Reshaping a nanobody against an S1 motif domain-containing protein

The target is an S1 motif domain-containing protein: MAREEIKGTGVDGNYWKPNQEGQEIEGKIIEFISGDYGEQMTIKTPDGNMIDLPAHSDLQDKQRFLKEGDYIYVTLEKLIPNSNPKYNDKKVYKVEREVEEQEKLDD

The starting nanobody, numbered sequentially along its chain: QVQLVESGGGLVQSGDSLRLSCTASGRVQTIVWDGWYRQAPGKRRELVADIVMEFVQTYADSVKGRFTISRDNTKDTVYLQMNSLKPEDTAVYYCNAYWRYVRVLYWGKGTQVTVSS

This is the structural model for those sequences.
Amino acid sequence: MAREEIKGTGVDGNYWKPNQEGQEIEGKIIEFISGDYGEQMTIKTPDGNMIDLPAHSDLQDKQRFLKEGDYIYVTLEKLIPNSNPKYNDKKVYKVEREVEEQEKLDD
Amino acid sequence: QVQLVESGGGLVQSGDSLRLSCTASGRVQTIVWDGWYRQAPGKRRELVADIVMEFVQTYADSVKGRFTISRDNTKDTVYLQMNSLKPEDTAVYYCNAYWRYVRVLYWGKGTQVTVSS
């Protein structure tokens, strides 16, 4: 019998605030918004909720390749400890986008 | 101050059609993401279809070819035409609307659709 770890999503109200490696959120990008720490994405989750994603540099670097209407999966992949305990850990994200499946030409 | 009102649900038999309506009352904003969602007993709420203005964005795989979403901007109303209904379509159907300019999400109260075999 296999066991599987159950992780929270990191959703806190209207925001995704992941703090555990492997936490994931998915949805359709409905807009890019400007905040105090730069551009952020707002996504619509499969159950119809609107969630703002973090304004973290790693995610901002990747979101430049995304557009409204893209369906994405975002995973907190790694927490990198800050050598200065005064500052927060760096969060590294995996970002995947759904694409149309190409017709297979080989057989 | 804005209300979404669903109508058109009911009890029907397998193979029947129903048309759901979702009308916004109050002040309406111009760019709106509208959606229909459904929740069956014991299941999570799921997207059925969504639309931006008059342009369809998504249909759930389970309803493609059978359901059609449309919007009449002159009446601030979004429709879900449900054809070839199956017992597995039984659920409470909710509409929602995300009004981008004001960044507000509104939900309707839901309308029950029951499809008997």

All structures and effects here come from computational prediction, and none has been confirmed by experiment.

Candidate 1. Consider V52F, in CDR2, where the binder's Val52 has no steady contact with the target. Relative to the starting design, predicted affinity rises. Phe52 makes no lasting contact either, while the binder's Tyr98 stops packing on target Glu31 and its Arg100 loses a salt bridge to that residue. The contacts do not explain the gain, but this becomes the current lead.

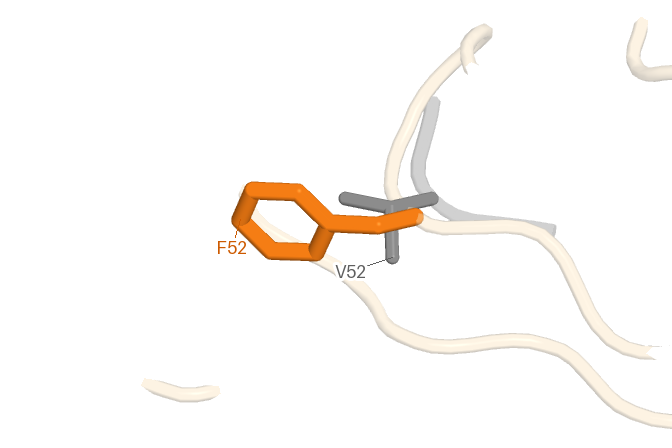
V52F, with no target residue near enough to draw; close-ups show old side chains in gray, new ones in orange and target residues in blue. Throughout, dashed lines are the polar contacts of just the one model drawn; the text goes by what most predictions agree on, which may be fewer bonds.

Candidate 2. The binder's Trp33, in CDR1, packs against target Lys28 and Ile30. Its Tyr98, in CDR3, lies against target Ile30 and Met50 and hydrogen-bonds to Glu31. Introducing W33I/Y98N sharply decreases predicted affinity, and no reliable pose emerges. Removing these aromatic rings plausibly uncovers the hydrophobic patch around target Ile30, though we cannot yet separate the replacements.

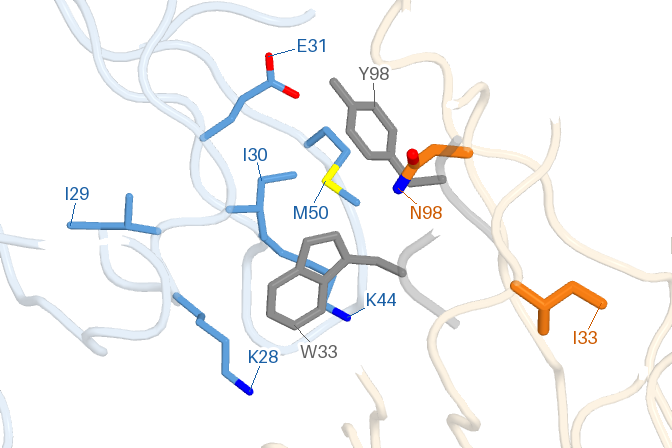
W33I/Y98N laid onto the lead's pose, with target Lys28, Ile30, Glu31 and Met50.

Candidate 3. We flag T58I, in CDR2, where the binder's Thr58 hydrogen-bonds to target Lys28. It is predicted to bind far more loosely than the current lead, with no convincing placement. Isoleucine keeps threonine's branched shape but lacks its hydroxyl, which suggests that the lysine needs a polar partner here.

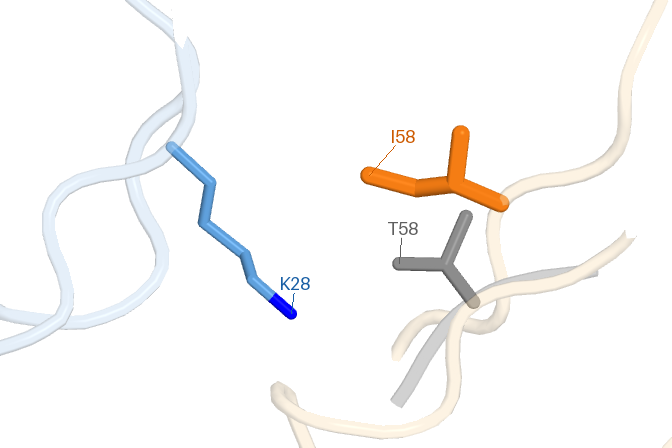
T58I beside target Lys28.

Candidate 4. In CDR3, the binder's Val102 has no regular partner, and Leu105 packs on target Met50. V102D/L105N is predicted to be neutral for binding, so the lead stays. Asp102 remains unengaged, while Asn105 keeps the Met50 contact and hydrogen-bonds to the target's Gly48 backbone. The binder's Asn96 switches from that backbone to target Lys44, its Asp50 lets go of Lys44, and its Arg100 regains the Glu31 salt bridge. These exchanges may simply cancel.

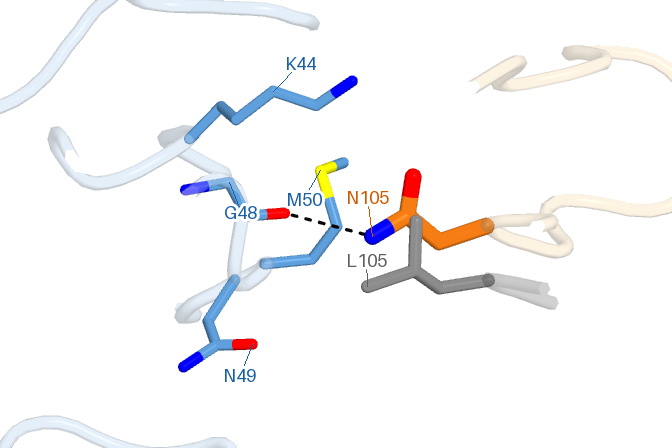
L105N with target Lys44, Gly48, Asn49 and Met50.

Candidate 5. Next is D50L/N96R. The binder's Asp50, in CDR2, forms salt bridges with target Lys28 and Lys44, and Asn96, in CDR3, hydrogen-bonds to the Gly48 backbone. Of the two designs, the current lead is predicted to be much the better binder; the variant finds no dependable pose. Removing a negative charge and adding a positive one near these lysines is probably unfavorable.

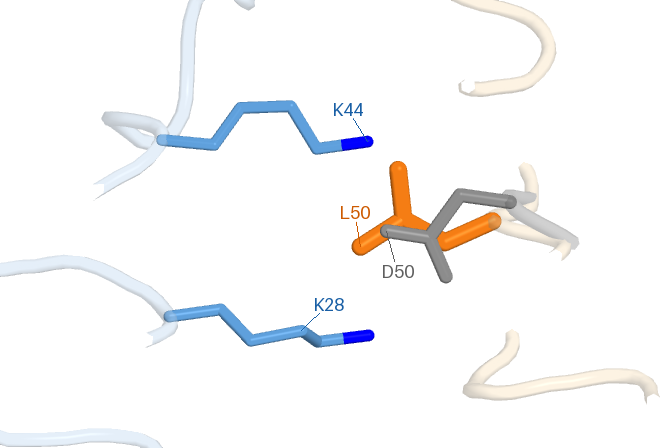
D50L laid onto the lead's pose, with target Lys28 and Lys44.

Candidate 6. Consider D34P/D50N. The binder's Asp34, in CDR1, only grazes target Lys44, whereas Asp50 pairs with Lys28 and Lys44. Predicted affinity falls steeply, and the binding position becomes uncertain. Asparagine has aspartate's size without its charge, and proline may distort the backbone. Either could be responsible.

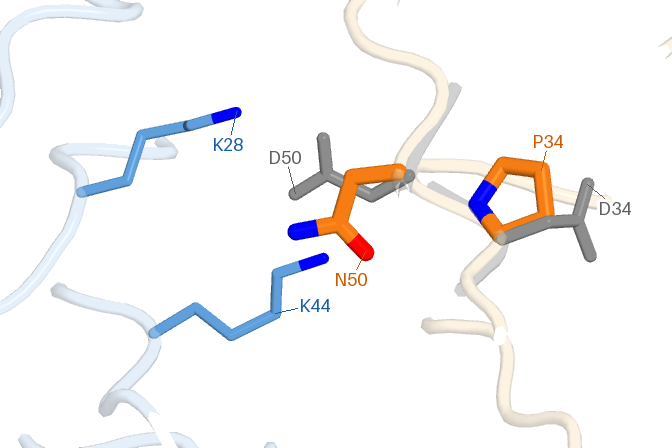
D34P/D50N laid onto the lead's pose, with target Lys28 and Lys44.

Candidate 7. The binder's Thr58 hydrogen-bonds to target Lys28. Its Arg100, in CDR3, hydrogen-bonds to the target's Ile30 backbone, rests against Glu31 and forms a salt bridge with Glu68. Introducing T58S/R100S greatly decreases predicted affinity, leaving no trustworthy pose. Serine preserves the hydroxyl at 58 but cannot match arginine's reach or charge, so suspicion falls on R100S.

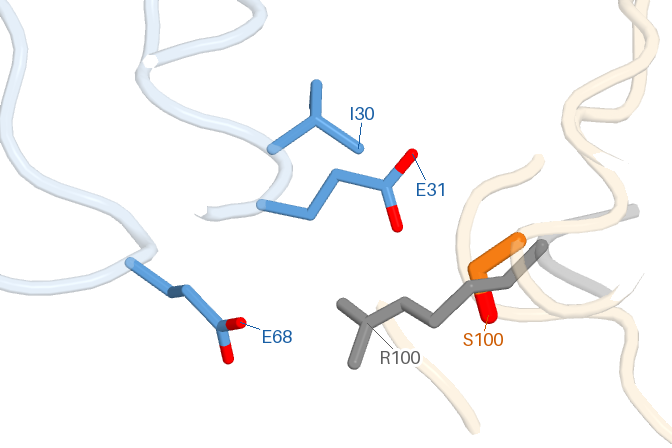
R100S with target Ile30, Glu31 and Glu68.

Candidate 8. We flag W33A/D50L/R100Y/R103K. The binder's Trp33 covers target Lys28 and Ile30, Asp50 pairs with Lys28 and Lys44, and Arg100 engages Ile30, Glu31 and Glu68. Its Arg103, in CDR3, forms salt bridges with target Glu31 and Asp52, packs on Ile33 and hydrogen-bonds to Thr42. Binding is predicted to be far looser, without a settled pose. So much packing and charge pairing is disturbed that no single replacement can be blamed.

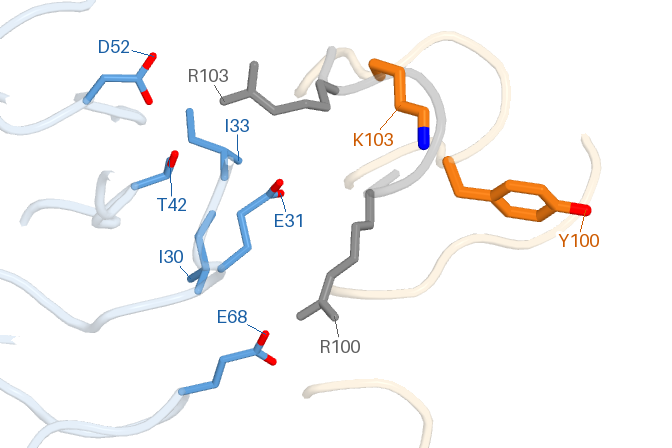
R100Y/R103K laid onto the lead's pose, with target Glu31, Thr42, Asp52 and Glu68.

Candidate 9. Now take R103K alone, changing the arginine that touches target Glu31, Ile33, Thr42 and Asp52. It is predicted to be highly detrimental to binding, and no credible complex results. Lysine keeps the charge, so the site probably depends on arginine's broad, flat guanidinium group, which can donate hydrogen bonds in several directions at once.

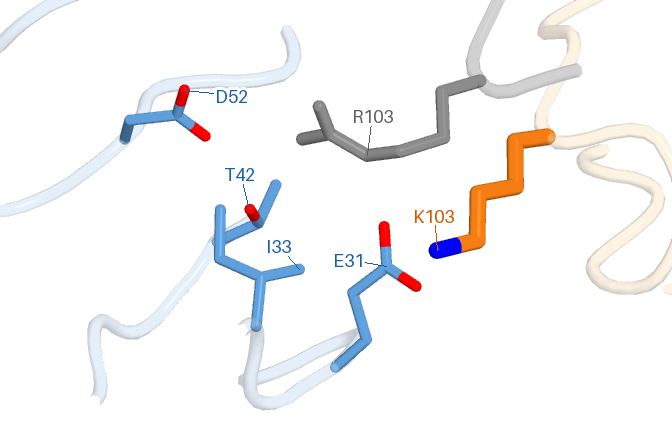
R103K with target Glu31, Ile33, Thr42 and Asp52.

Candidate 10. R100S alone changes the binder's contact with target Ile30, Glu31 and Glu68. Between this variant and the current lead, the prediction strongly favors the lead, and the variant cannot be placed reliably. R100S is thus enough to account for candidate 7, perhaps because nothing else in this design supplies a positive charge to Glu68.

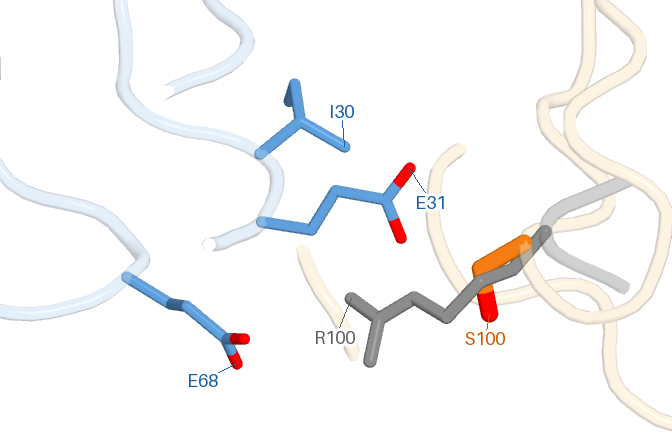
R100S beside target Ile30, Glu31 and Glu68.

Candidate 11. Consider L105N by itself, where the binder's leucine rests on target Met50. Predicted affinity is essentially neither raised nor lowered, and the lead stands. Asn105 again touches Met50 and bonds to the Gly48 backbone, while the binder's Asn96 turns from Gly48 to Lys44 and its Asp50 releases Lys44. This looks like an even trade of polar partners.

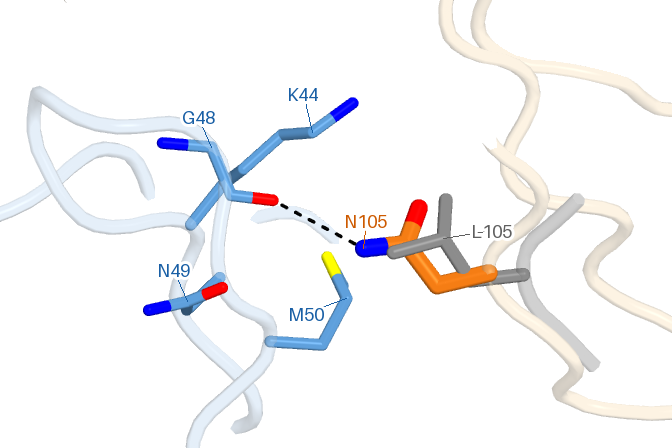
L105N beside target Lys44, Gly48, Asn49 and Met50.

Candidate 12. The binder's Trp33 sits on target Lys28 and Ile30, and Leu105 on Met50. Introducing W33I/L105N increases predicted affinity, giving a new lead. Ile33 has no steady contact here, and Asn105 touches Met50 and bonds to the Gly48 backbone. The pose shifts: the binder's Phe52 now packs on target Glu68 and Gly69, and its Arg45 hydrogen-bonds to Asn49, while the Asp50 link to Lys44 and the Asn96 link to Gly48 disappear. Since L105N alone was neutral, the smaller residue at 33 probably allows this reseating, at least alongside Asn105. That also makes Y98N the likelier problem in candidate 2.

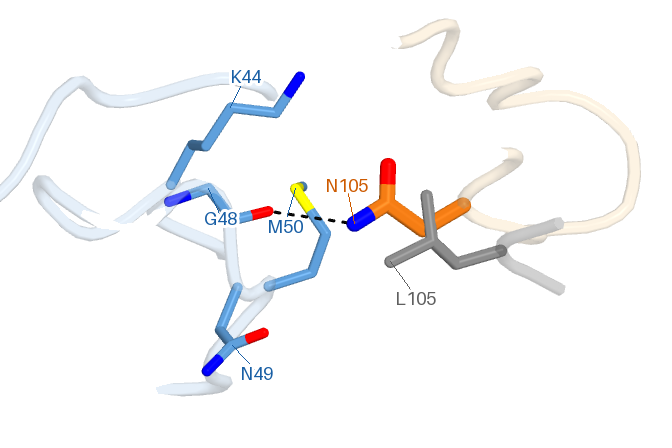
L105N amid target Lys44, Gly48, Asn49 and Met50.

Candidate 13. We flag V32K/R100S. The binder's Val32, in CDR1, has no stable contact, while Arg100 still engages target Ile30, Glu31 and Glu68. The variant is predicted to bind more tightly and becomes the current lead. Lys32 packs on Ile30 and forms a salt bridge with Glu68, Ser100 hydrogen-bonds to Glu31, and the binder's Arg45 loses its bond to Asn49. Lysine appears to take over arginine's job from another loop, which would explain why R100S is now tolerated.

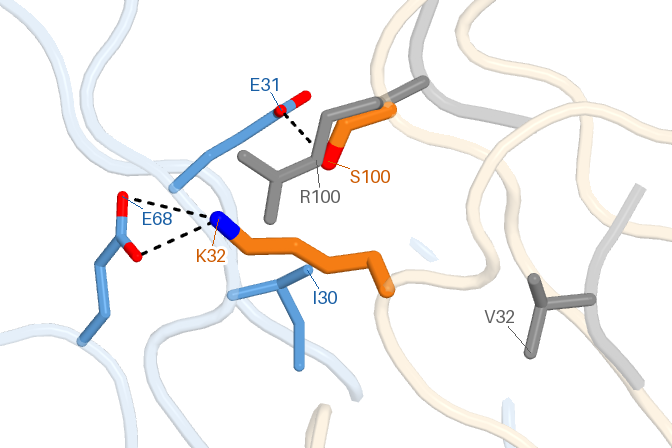
V32K/R100S with target Ile30, Glu31 and Glu68.

Candidate 14. In the current lead, the binder's Ile33 packs on target Lys28, Ile30 and Lys44, and Asn105 hydrogen-bonds to Lys44 and the Gly48 backbone while touching Met50. I33Q/N105E is predicted to be detrimental to binding. Gln33 packs on Ile30 and Lys44 and hydrogen-bonds to the latter, but leaves Lys28. Glu105 forms a salt bridge with Lys44 but gives up Gly48 and Met50. The binder also loses Gln57 packing on Lys28 and the Ser100 bond to Glu31. The new charge pair apparently cannot repay the lost fit.

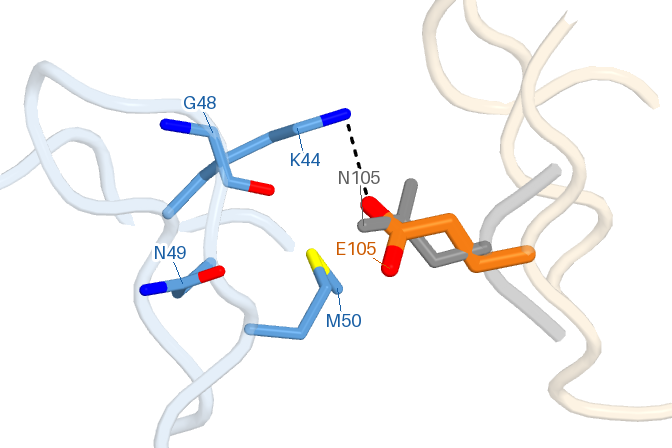
N105E with target Lys44, Gly48, Asn49 and Met50.

Candidate 15. Next is F55Y/N96V. The binder's Phe55, in CDR2, has no consistent partner, and Asn96 hydrogen-bonds to target Lys44. Of the two designs, the current lead is predicted to bind far better, and the variant's pose is unresolved. Valine cannot accept that hydrogen bond, a plausible cause, although neither replacement is tested alone.

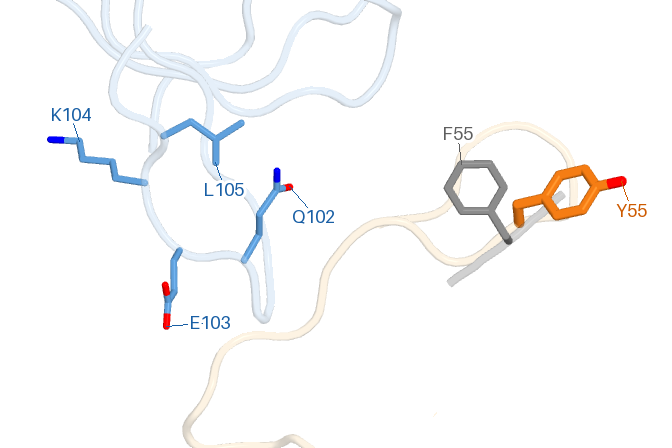
F55Y near target Gln102, Glu103, Lys104 and Leu105.

Candidate 16. Consider I33L, where the binder's isoleucine lies against target Lys28, Ile30 and Lys44. Predicted affinity is lowered. Leu33 reaches only Lys44; the binder's Lys32 gains a hydrogen bond to the Ile30 backbone, but its Ser100 loses the one to Glu31. These isomers differ in where they branch, so shape seems to matter beyond hydrophobicity.

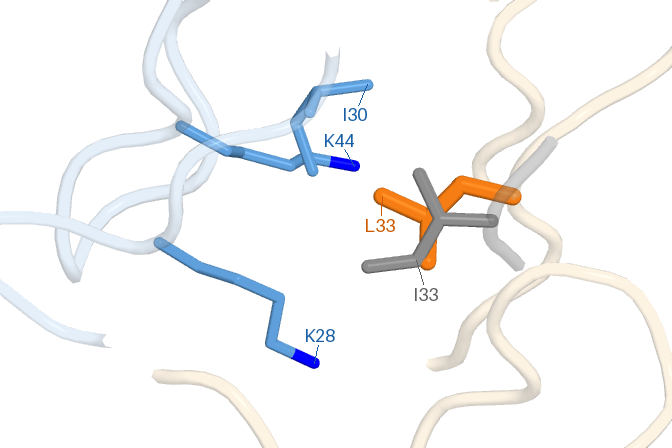
I33L with target Lys28, Ile30 and Lys44.

Candidate 17. The binder's Asp50 now forms its salt bridge with target Lys28 only. Introducing D50L drastically decreases predicted affinity, and no well-defined pose remains. Leucine probably leaves the lysine's charge uncompensated at the interface, consistent with the earlier losses whenever Asp50 was replaced.

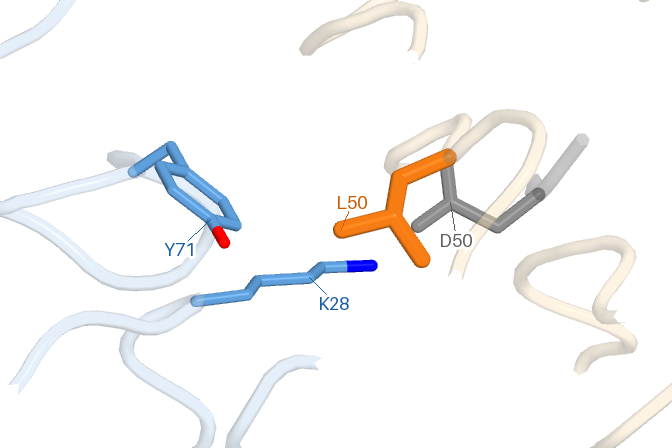
D50L with target Lys28 and Tyr71.

Candidate 18. We flag D34V/T58S/W99D/Y101G. The binder's Thr58 hydrogen-bonds to target Lys28, while Asp34 and the CDR3 residues Trp99 and Tyr101 have no persistent contacts. The variant is predicted to bind more tightly and takes over as the lead. Ser58 keeps the Lys28 bond, supporting the role of the hydroxyl, and Val34, Asp99 and Gly101 stay unengaged. The binder's Gln57 stops packing on Lys28, and its Ser100 releases Glu31. These contacts do not account for the gain, and no one replacement can take the credit.

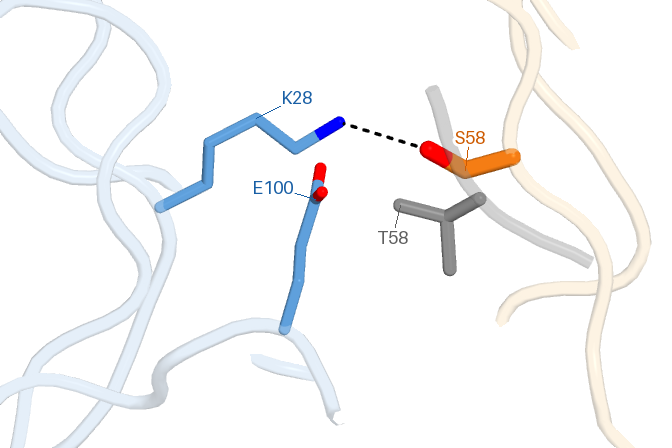
T58S with target Lys28 and Glu100.

Candidate 19. Neither Glu54 nor Val56, in the binder's CDR2, holds a steady contact with the target. E54S/V56L is predicted to be neutral for binding, so the lead is kept. The new side chains also stay off the interface, which probably explains the lack of effect.

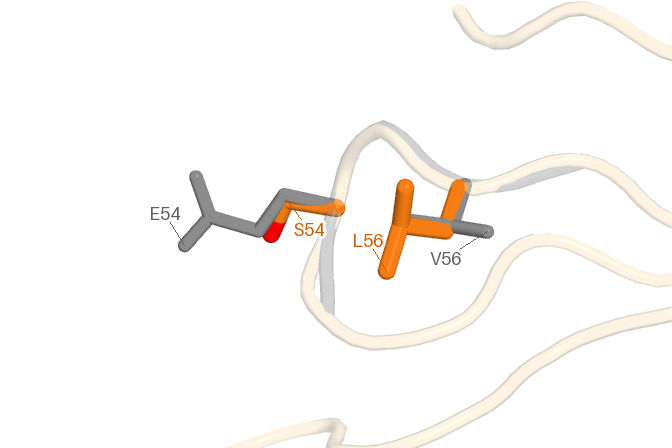
E54S/V56L, with no target residue near enough to draw.

The best design overall is candidate 18, which carries V32K/W33I/D34V/V52F/T58S/W99D/R100S/Y101G/L105N. It has a confidently modelled interface and is predicted to bind far better than the start.

Its sequence is: QVQLVESGGGLVQSGDSLRLSCTASGRVQTIKIVGWYRQAPGKRRELVADIFMEFVQSYADSVKGRFTISRDNTKDTVYLQMNSLKPEDTAVYYCNAYDSGVRVNYWGKGTQVTVSS

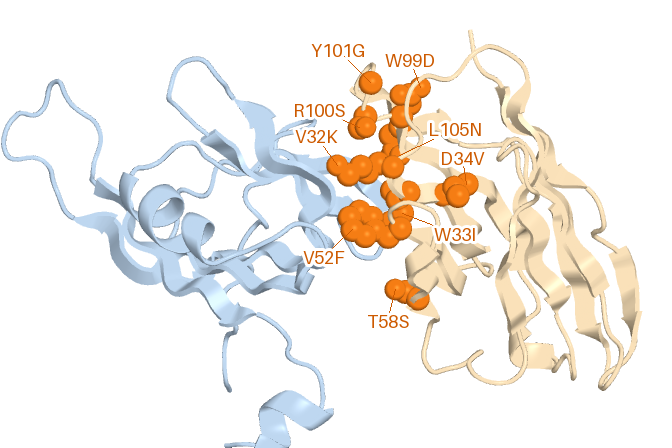
The whole final complex, with the target pale blue, the binder pale orange and side chains that differ from the start as orange spheres.

So what does this target want? The predictions favor matching each charged patch on its strands and neighboring loops. Target Lys28 takes the binder's Asp50 and a hydroxyl at 58, from serine or threonine. Target Lys44 takes neutral amides, the binder's Asn96 and Asn105, although leucine at 105 did equally well earlier. Target Glu31 and Asp52 call for arginine at binder position 103. Target Glu68 appears to need a long, positive side chain, supplied first by Arg100 and finally by Lys32.

Between these patches, the predictions favor close packing. The binder's Ile33, Phe52 and Tyr98 gather around target Ile30, with Phe52 extending to Glu68 and Gly69, and Tyr98 reaching Met50 and hydrogen-bonding to Glu31. The framework residues Tyr37, Arg45, Leu47 and Trp107 hold the target loop from Pro46 to Gly48 through packing and backbone hydrogen bonds, though they were never varied.

The predictions argue against a hydrophobic residue at binder position 50 or 58, lysine at 103, leucine in place of Ile33, and removing Arg100 without another partner for Glu68. Replacing Asn96 or Tyr98 also looks risky, though both were changed only in combination. Finally, they favor judging each replacement in context: R100S is severely damaging on its own, yet belongs to the design with the best predicted binding.